# Substitutions in a nanobody directed at a DUF5626 family protein

A lone glutamate is the only acidic residue at this site on the DUF5626 family protein of Lentilactobacillus parakefiri. It shares a surface of β-strands with lysines, threonines, a serine and aliphatic side chains.

Target sequence: MIYRVSKHGIGWSCSYKVQVKNNHISNVYDLKSNTAVGSLQESTLKKISGKKAKWTGVIKIGVVSLKVSCTTLLKEHRIFIK

Starting nanobody (VHH): QVQLVESGGGLVQAGGSLRLSCGASGTIAELLRMGWYRQASGKQRELVASIAEEGETKYADSVKGRFTISRDNAKNTVYLQMNSLKPEDTAVYYCKARELKFLILNDYWGQGTQVTVSS

Structure prediction before any mutation:
Amino acid sequence: MIYRVSKHGIGWSCSYKVQVKNNHISNVYDLKSNTAVGSLQESTLKKISGKKAKWTGVIKIGVVSLKVSCTTLLKEHRIFIK
Amino acid sequence: QVQLVESGGGLVQAGGSLRLSCGASGTIAELLRMGWYRQASGKQRELVASIAEEGETKYADSVKGRFTISRDNAKNTVYLQMNSLKPEDTAVYYCKARELKFLILNDYWGQGTQVTVSS
């Protein structure tokens, strides 16, 4: 089963595909991200475990940098985004 | 300020192995991506391998399958295991770390350690 998960913040968004097999995350891919202001300095998407995947971004706006993230959790056969 | 201290370089015969270490010290906030770059004589500095705080890795095509990057977040240390070394791996290897401190990104470089691979 393949899910497209997404998260939106003020001035940014991300989405990626999560493949689930046998109640485990087997792959994460097809990352898409946008920033309305500033520039994306870091962007990493990783399957942390069979139950967790995470995207982390660092957005630079002028001299200030903000860390943002989108975490996928698989609990009891359900997908949660935080 | 963050200081990066490299170790593990040296002279090795082709087919051999070396393990590079880079420890970060000083006043350290949050270390994001850490990695290794190399510069052979007369060439541009190139990425060898890098590793994100969460463990996502990137490798140059020329080292895939032979080199392994890892990190110990508790010790603020990054490692490069170099196996099946070739003469073309001869270079000065530089550690790099990116720090996020009070909303400011800072990049730090080590002084470099020489790796020489002989035939």
């Amino acid at each position: 089963m393949i899910y497209r998960v997404s998260k939106h913040g003020i001035g940014w968004s991300c989405s990626y595909k999560v493949q689930v097999k046998n109640n485990h995350i087997s792959n994460v891919y097809d990352l898409k991200s946008n920033t309305a202001v500033g520039s994306l300095q870091e962007s990493t998407l990783k399957k942390i475990s069979g139950k967790k995947a995470k995207w982390t971004g660092v957005i630079k706006i002028g001299v200030v940098s903000l860390k943002v993230s989108c975490t996928t959790l698989l609990k009891e056969h359900r997908i949660f985004i935080k | 300020q963050v200081q990066l201290v490299e170790s593990g370089g040296g002279l090795v015969q082709a087919g051999g192995s070396l393990r590079l270490s880079c420890g970060a010290s000083g006043t350290i906030a949050e270390l994001l991506r850490m990695g290794w770059y190399r510069q052979a004589s007369g060439k541009q500095r190139e990425l060898v391998a890098s590793i994100a705080e969460e463990g996502e890795t990137k490798y140059a095509d020329s080292v895939k399958g032979r080199f392994t990057i890892s990190r110990d977040n508790a010790k603020n240390t990054v490692y490069l295991q170099m196996n099946s070394l070739k003469p073309e791996d001869t270079a000065v290897y530089y550690c790099k770390a990116r720090e996020l401190k009070f909303l400011i990104l800072n990049d730090y470089w080590g002084q470099g350690t020489q790796v020489t691979v002989s035939s």

All structures and outcomes below were computed, not measured. Numbering is sequential along each chain and follows no antibody scheme.

In the starting model, binder Arg33 and Arg98 formed salt bridges with that glutamate, target Glu42, while binder Glu30 and Glu53 paired with target Lys67. CDR2 lay against target Thr44, and the CDR3 backbone hydrogen-bonded to target Ser65. Each mutant was made from, and compared with, the best design so far, termed the current lead.

## 1. L100G+L103R

In CDR3, Leu100 grazed target Ser65 and Lys67, while Leu103 rested on target Val64 and shared a backbone hydrogen bond with Ser65. The mutant was predicted to bind far more loosely than the current lead and was set aside. No reliable pose emerged, so contacts could not explain the loss.

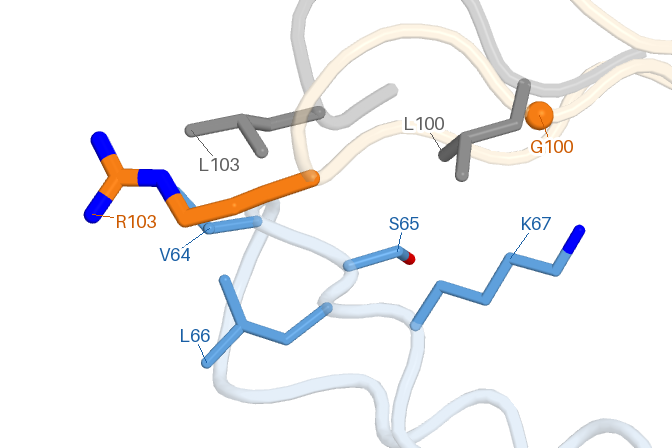
L100G+L103R laid onto the earlier pose near target Val64, Ser65 and Lys67, with old side chains gray, new ones orange and target residues blue. Each close-up shows one of several predicted models, with close polar atoms joined by dashes; the description keeps to bonds found in a majority of the models.

## 2. L32M+R98K+L100P

Arg98 in CDR3 paired with target Glu42, Leu32 in CDR1 brushed target Val58 and Lys67, and binder Leu100 made only marginal contact. In terms of predicted binding, the mutant was a large step backward. It could not be placed with confidence. Proline may have distorted CDR3, or lysine may have replaced arginine poorly.

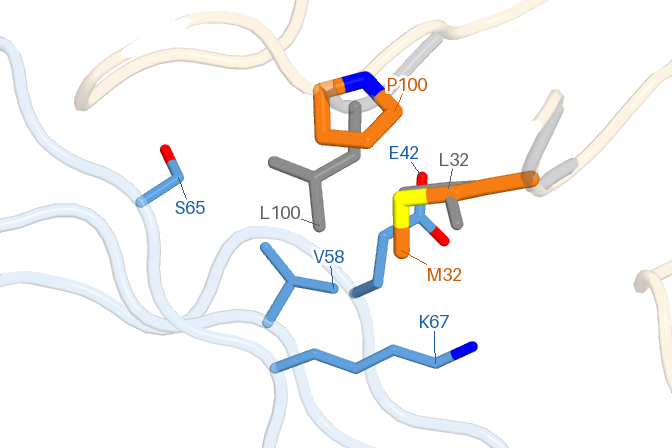
L32M and L100P laid onto the earlier pose, with target Glu42, Val58, Ser65 and Lys67.

## 3. A52V+L103V+I104V

Ala52 in CDR2 sat against target Thr44; in CDR3, Leu103 met target Val64 and Ile104 skimmed target Val63. In silico, the three valines sharply lowered affinity. The binding mode was uncertain, and no single substitution could be blamed.

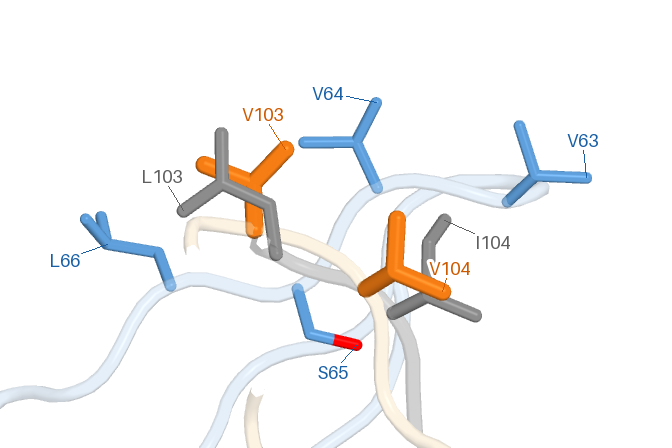
L103V and I104V beside target Val63 to Leu66.

## 4. E30D+G55W+L103G

Glu30 in CDR1 paired with target Lys67, Gly55 in CDR2 scarcely reached target Lys46, and binder Leu103 lay on target Val64. The modelled hold on the target was about the same, and the current lead was retained.

Asp30 kept the salt bridge, Trp55 remained peripheral, and Gly103 preserved the backbone bond to target Ser65. Packing on target Val64 was lost, but binder Leu32 settled against target Val58 and Lys67. The Leu103 side chain thus appeared dispensable.

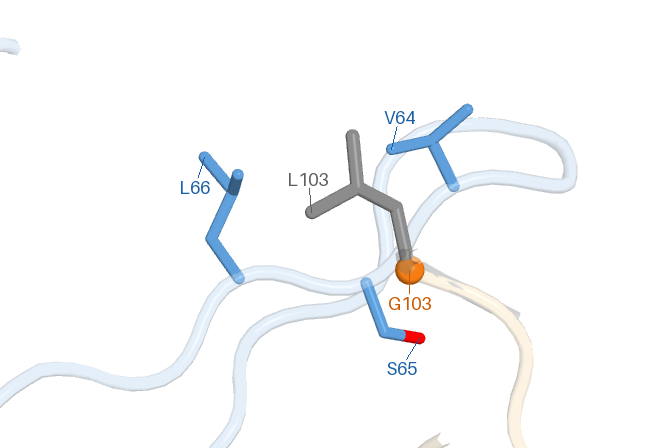
L103G beside target Val64, Ser65 and Leu66.

## 5. A52F+G55W+L103G

Binder Ala52 touched only target Thr44, while Gly55 lay near target Lys46 and Leu103 on target Val64. For predicted binding, the combination was highly beneficial, and it became the current lead.

The pose shifted. Phe52 spread across target Glu42, Thr44, Thr56 and Val58, and Trp55 covered target Thr44, Lys46 and Ile48. Binder Trp55 and Glu56 both hydrogen-bonded to that Thr44, although binder Arg98 lost its salt bridge. Because mutant 4 also carried G55W+L103G, Phe52 probably made the difference, perhaps by seating CDR2 so that both rings could lie on the strands.

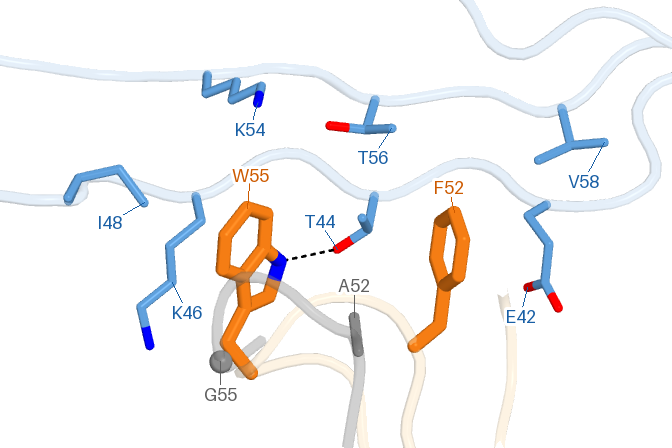
A52F and G55W with target Glu42, Thr44, Lys46, Ile48, Thr56 and Val58.

## 6. W55D+F102G+G103L

Binder Trp55 covered target Thr44, Lys46 and Ile48; in CDR3, Phe102 had no persistent contact and Gly103 bonded to target Ser65. With these substitutions, the nanobody was expected to bind much more loosely.

Asp55 formed a salt bridge with target Lys46, and Leu103 regained target Val64. The binder's Arg98 salt bridge returned, but its Leu32 and Phe52 left target Val58. Exposed ion pairs apparently did not make up for the lost packing.

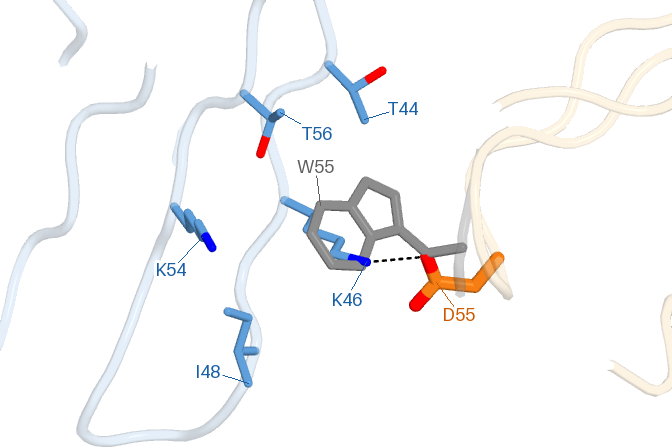
W55D with target Thr44, Lys46 and Ile48.

## 7. E53L+W55F+G103T

In CDR2, Glu53 touched target Thr56 and paired with Lys67, while Trp55 hydrogen-bonded to target Thr44. Binder Gly103 made only its backbone bond. The mutant was computed to be far looser than the current lead.

Phe55 still covered target Lys46 and Ile48 and made a backbone hydrogen bond with Lys46, but the bonds from binder positions 55 and 56 to target Thr44 vanished. Leu53 lost the salt bridge, and Thr103 reached target Val64. The missing polar contacts may have contributed, since phenylalanine lacks the indole NH and leucine is uncharged.

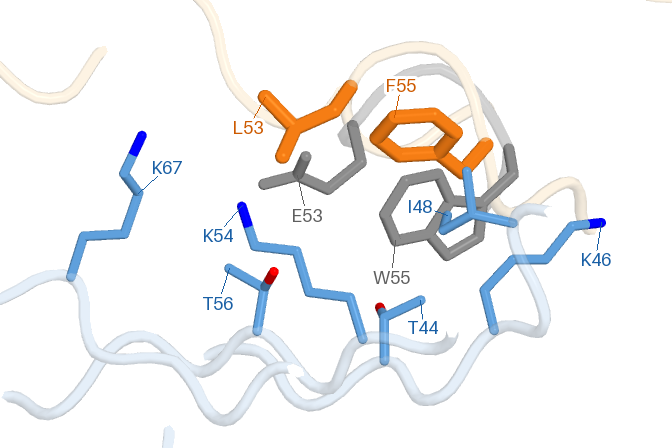
E53L and W55F with target Thr44, Lys46, Ile48, Thr56 and Lys67.

## 8. E30D+L105V

Glu30 in CDR1 lay against target Lys67 in a salt bridge, and Leu105 in CDR3 leaned on target Ser65. In terms of predicted binding, the pair was an improvement, and it became the current lead.

Asp30 kept both interactions, whereas Val105 only grazed target Ser65. A shorter acid might hold the lysine at less cost in flexibility, but neither substitution was tested alone, and the contacts did not clearly explain the gain.

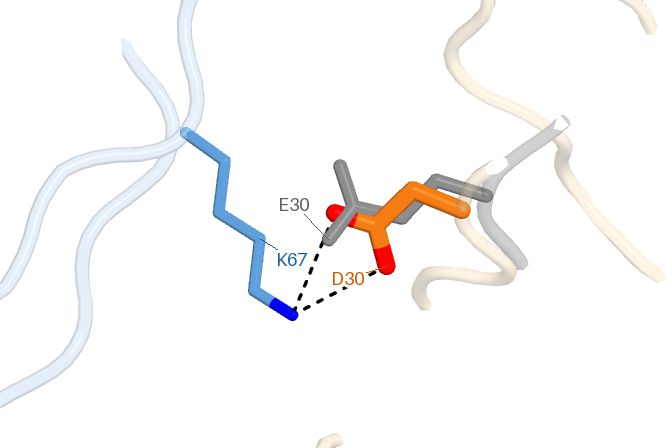
E30D beside target Lys67.

## 9. R33K+F52Y+L100N

Arg33 in CDR1 paired with target Glu42, binder Phe52 spanned the central strands, and binder Leu100 now lay along target Ser65, Leu66 and Lys67. In silico, the substitutions greatly reduced affinity. No dependable pose was obtained. Possible causes included a weaker ion pair, a poorly accommodated tyrosine hydroxyl and lost leucine packing.

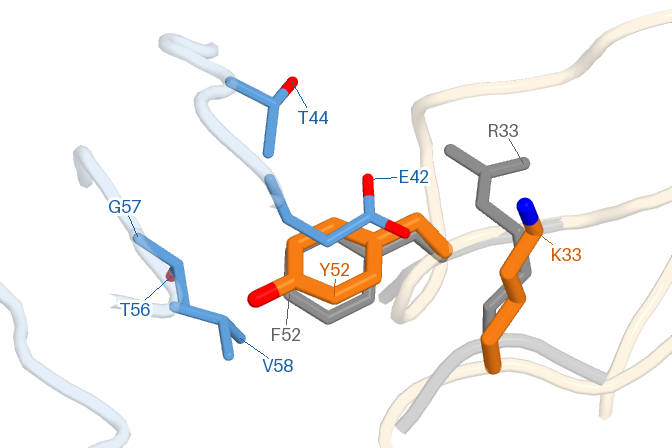
R33K and F52Y laid onto the earlier pose, with target Glu42, Thr44, Thr56 and Val58.

## 10. L32Y+R33Y

In CDR1, Leu32 rested on target Val58 and Arg33 balanced the charge of target Glu42. The predicted effect was a much looser hold on the target. The complex was not modelled with confidence, but tyrosine cannot form the salt bridge, and adjacent rings may have crowded the interface.

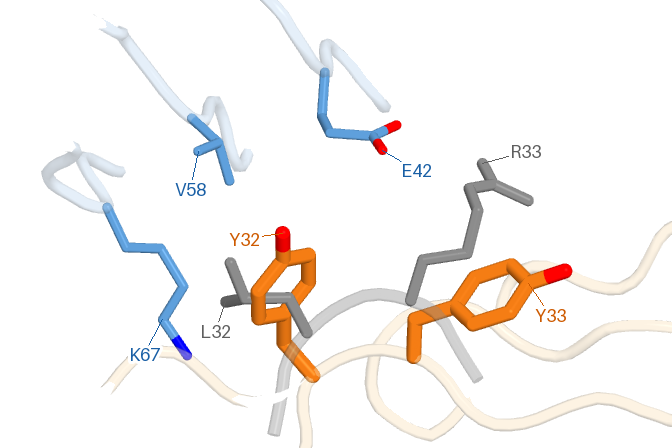
L32Y+R33Y with target Glu42, Val58 and Lys67.

## 11. D30G+F52W+L100F

Binder Asp30 and Leu100 both contacted target Lys67, and binder Phe52 lay over target Glu42, Thr44, Thr56 and Val58. For modelled binding, the set was strongly detrimental. Its pose remained unresolved. Glycine removed a charge partner, and the larger rings may have exceeded the available space.

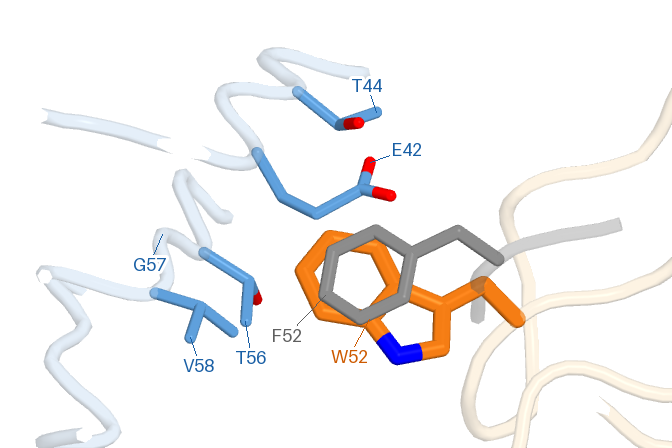
F52W with target Glu42, Thr44, Thr56 and Val58.

## 12. L32M+G103Y

Binder Leu32 touched target Val58, and Gly103 bonded to the backbone of target Ser65. Once both were replaced, the nanobody was predicted to bind far more weakly.

Both contacts survived, and Tyr103 added packing on target Val64 and Leu66. However, binder Glu53 let go of target Thr56, and binder Asp30 no longer packed against target Lys67. Bulk at position 103 may have levered the other loops away, although an effect of Met32 could not be excluded.

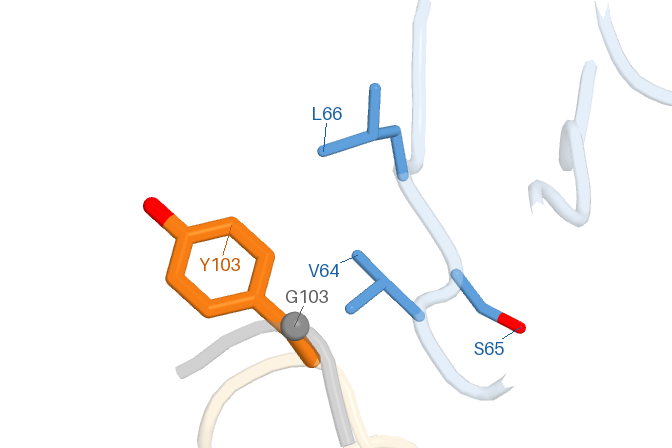
G103Y beside target Val64, Ser65 and Leu66.

## 13. W55D+E56S+G103L

Binder Trp55 and Glu56 both hydrogen-bonded to target Thr44, with the indole extending over target Lys46, Ile48 and Lys54. Binder Gly103 supplied its backbone bond. The calculations indicated a much looser binder than the current lead.

Asp55 and Ser56 contacted target Lys46 instead of Thr44, and Leu103 met target Val64. Binder Glu54 and Arg98 gained salt bridges to target Lys54 and Glu42, respectively, but Phe52 slipped off target Val58. As in mutant 6, added ion pairs seemed a poor exchange for aromatic packing.

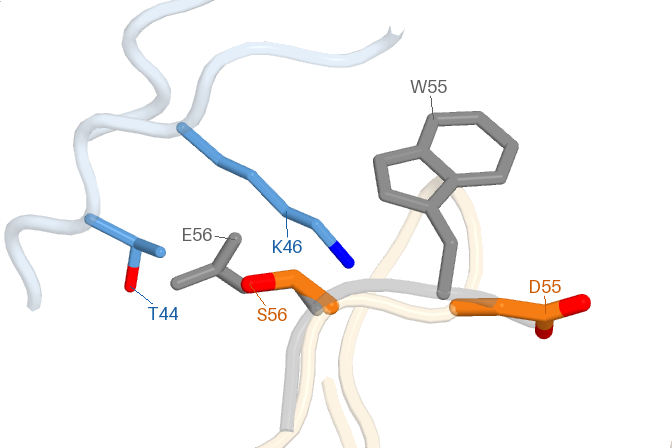
W55D and E56S near target Thr44 and Lys46, with the old binder laid onto the new pose.

## 14. W55D+T57E

In CDR2, Trp55 covered target Thr44, Lys46, Ile48 and Lys54, whereas Thr57 made no lasting contact. In terms of expected binding, the pair was a major setback.

Asp55 kept contact with target Lys46 and a hydrogen bond to Thr44 but did not reach Ile48 or Lys54, and binder Glu53 and Glu56 lost their hydrogen bonds. Because Glu57 stayed off the interface, loss of the indole was the likelier cause, though the extra charge could have acted indirectly.

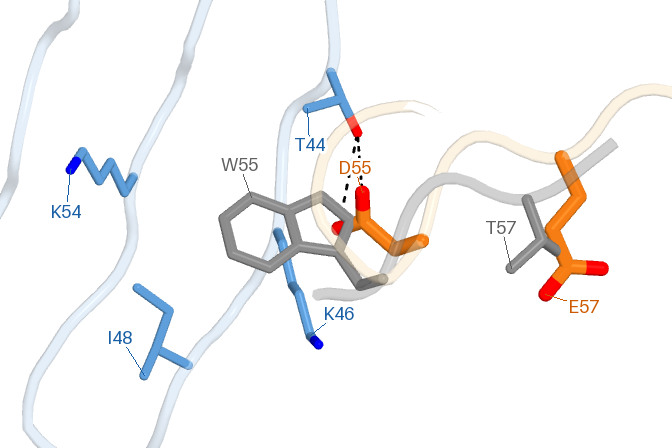
W55D+T57E with target Thr44, Lys46, Ile48 and Lys54.

## 15. D30S+L32F+W55Q

Binder Asp30 paired with target Lys67, Leu32 met target Val58, and Trp55 covered the patch around target Ile48. In silico, affinity fell steeply. With no trustworthy pose, the cause stayed open, although both a charged contact and a broad ring had been removed.

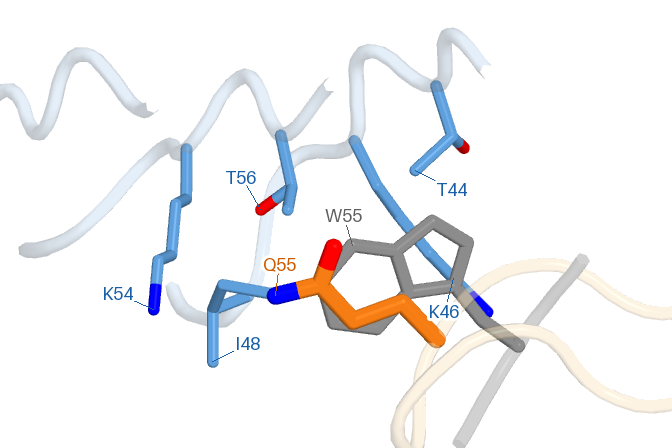
W55Q with target Thr44, Lys46, Ile48 and Lys54.

## 16. F52I+E53T+E56D

In CDR2, Phe52 spanned the central strands, while Glu53 and Glu56 hydrogen-bonded to target Thr56 and Thr44, respectively. The computed hold on the target became far looser. The mutant had no well-defined placement; its shorter side chains may have failed to reach their partners.

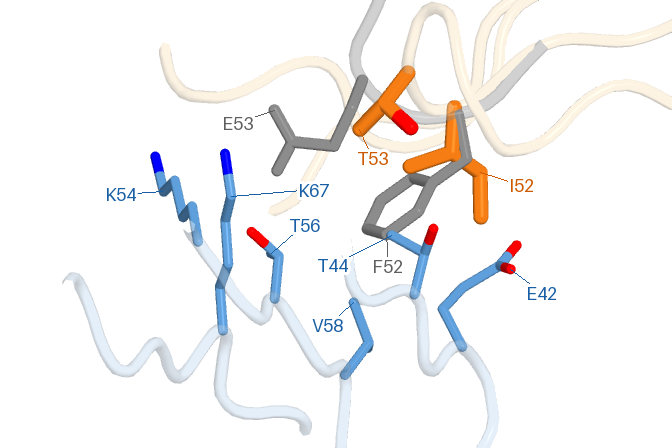
F52I and E53T laid onto the earlier pose, with target Glu42, Thr44, Thr56 and Val58.

## Final design and target preferences

The best design was mutant 8, which carried E30D+A52F+G55W+L103G+L105V. Its interface was modelled with confidence, and it was predicted to bind far better than the starting nanobody.

Final sequence: QVQLVESGGGLVQAGGSLRLSCGASGTIADLLRMGWYRQASGKQRELVASIFEEWETKYADSVKGRFTISRDNAKNTVYLQMNSLKPEDTAVYYCKARELKFGIVNDYWGQGTQVTVSS

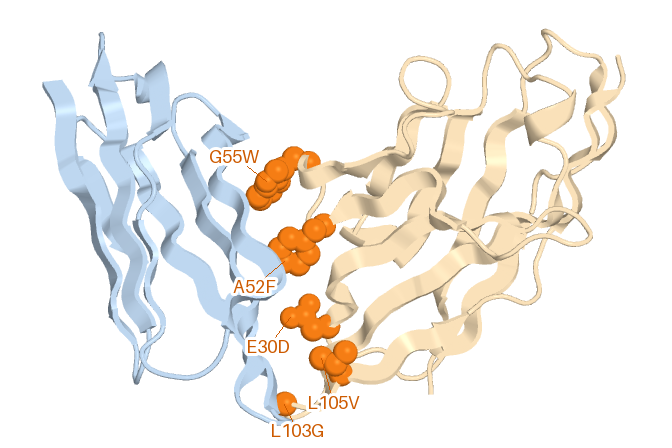
The final complex, with the target pale blue, the binder pale orange and side chains that differ from the start as orange spheres.

The predictions favored two aromatic anchors in CDR2: Phe52 over target Glu42, Thr44, Thr56 and Val58, and Trp55 over target Ile48 and the neighboring lysines, with a hydrogen bond to Thr44. Binder Glu53 and Glu56 added hydrogen bonds to the target threonines. Around this core, the favored binder offered an acid at position 30 for target Lys67, arginine at 33 for target Glu42, and leucines at 32 and 100 for packing. Position 103 needed only its backbone bond to target Ser65, so glycine sufficed.

Because substitutions always came in groups, individual preferences remained inferences. Within that limit, the predictions argued against replacing Phe52 or Trp55, even with other aromatics, against restoring bulk at 103 or placing rings at 32, and against trading broad packing for additional salt bridges.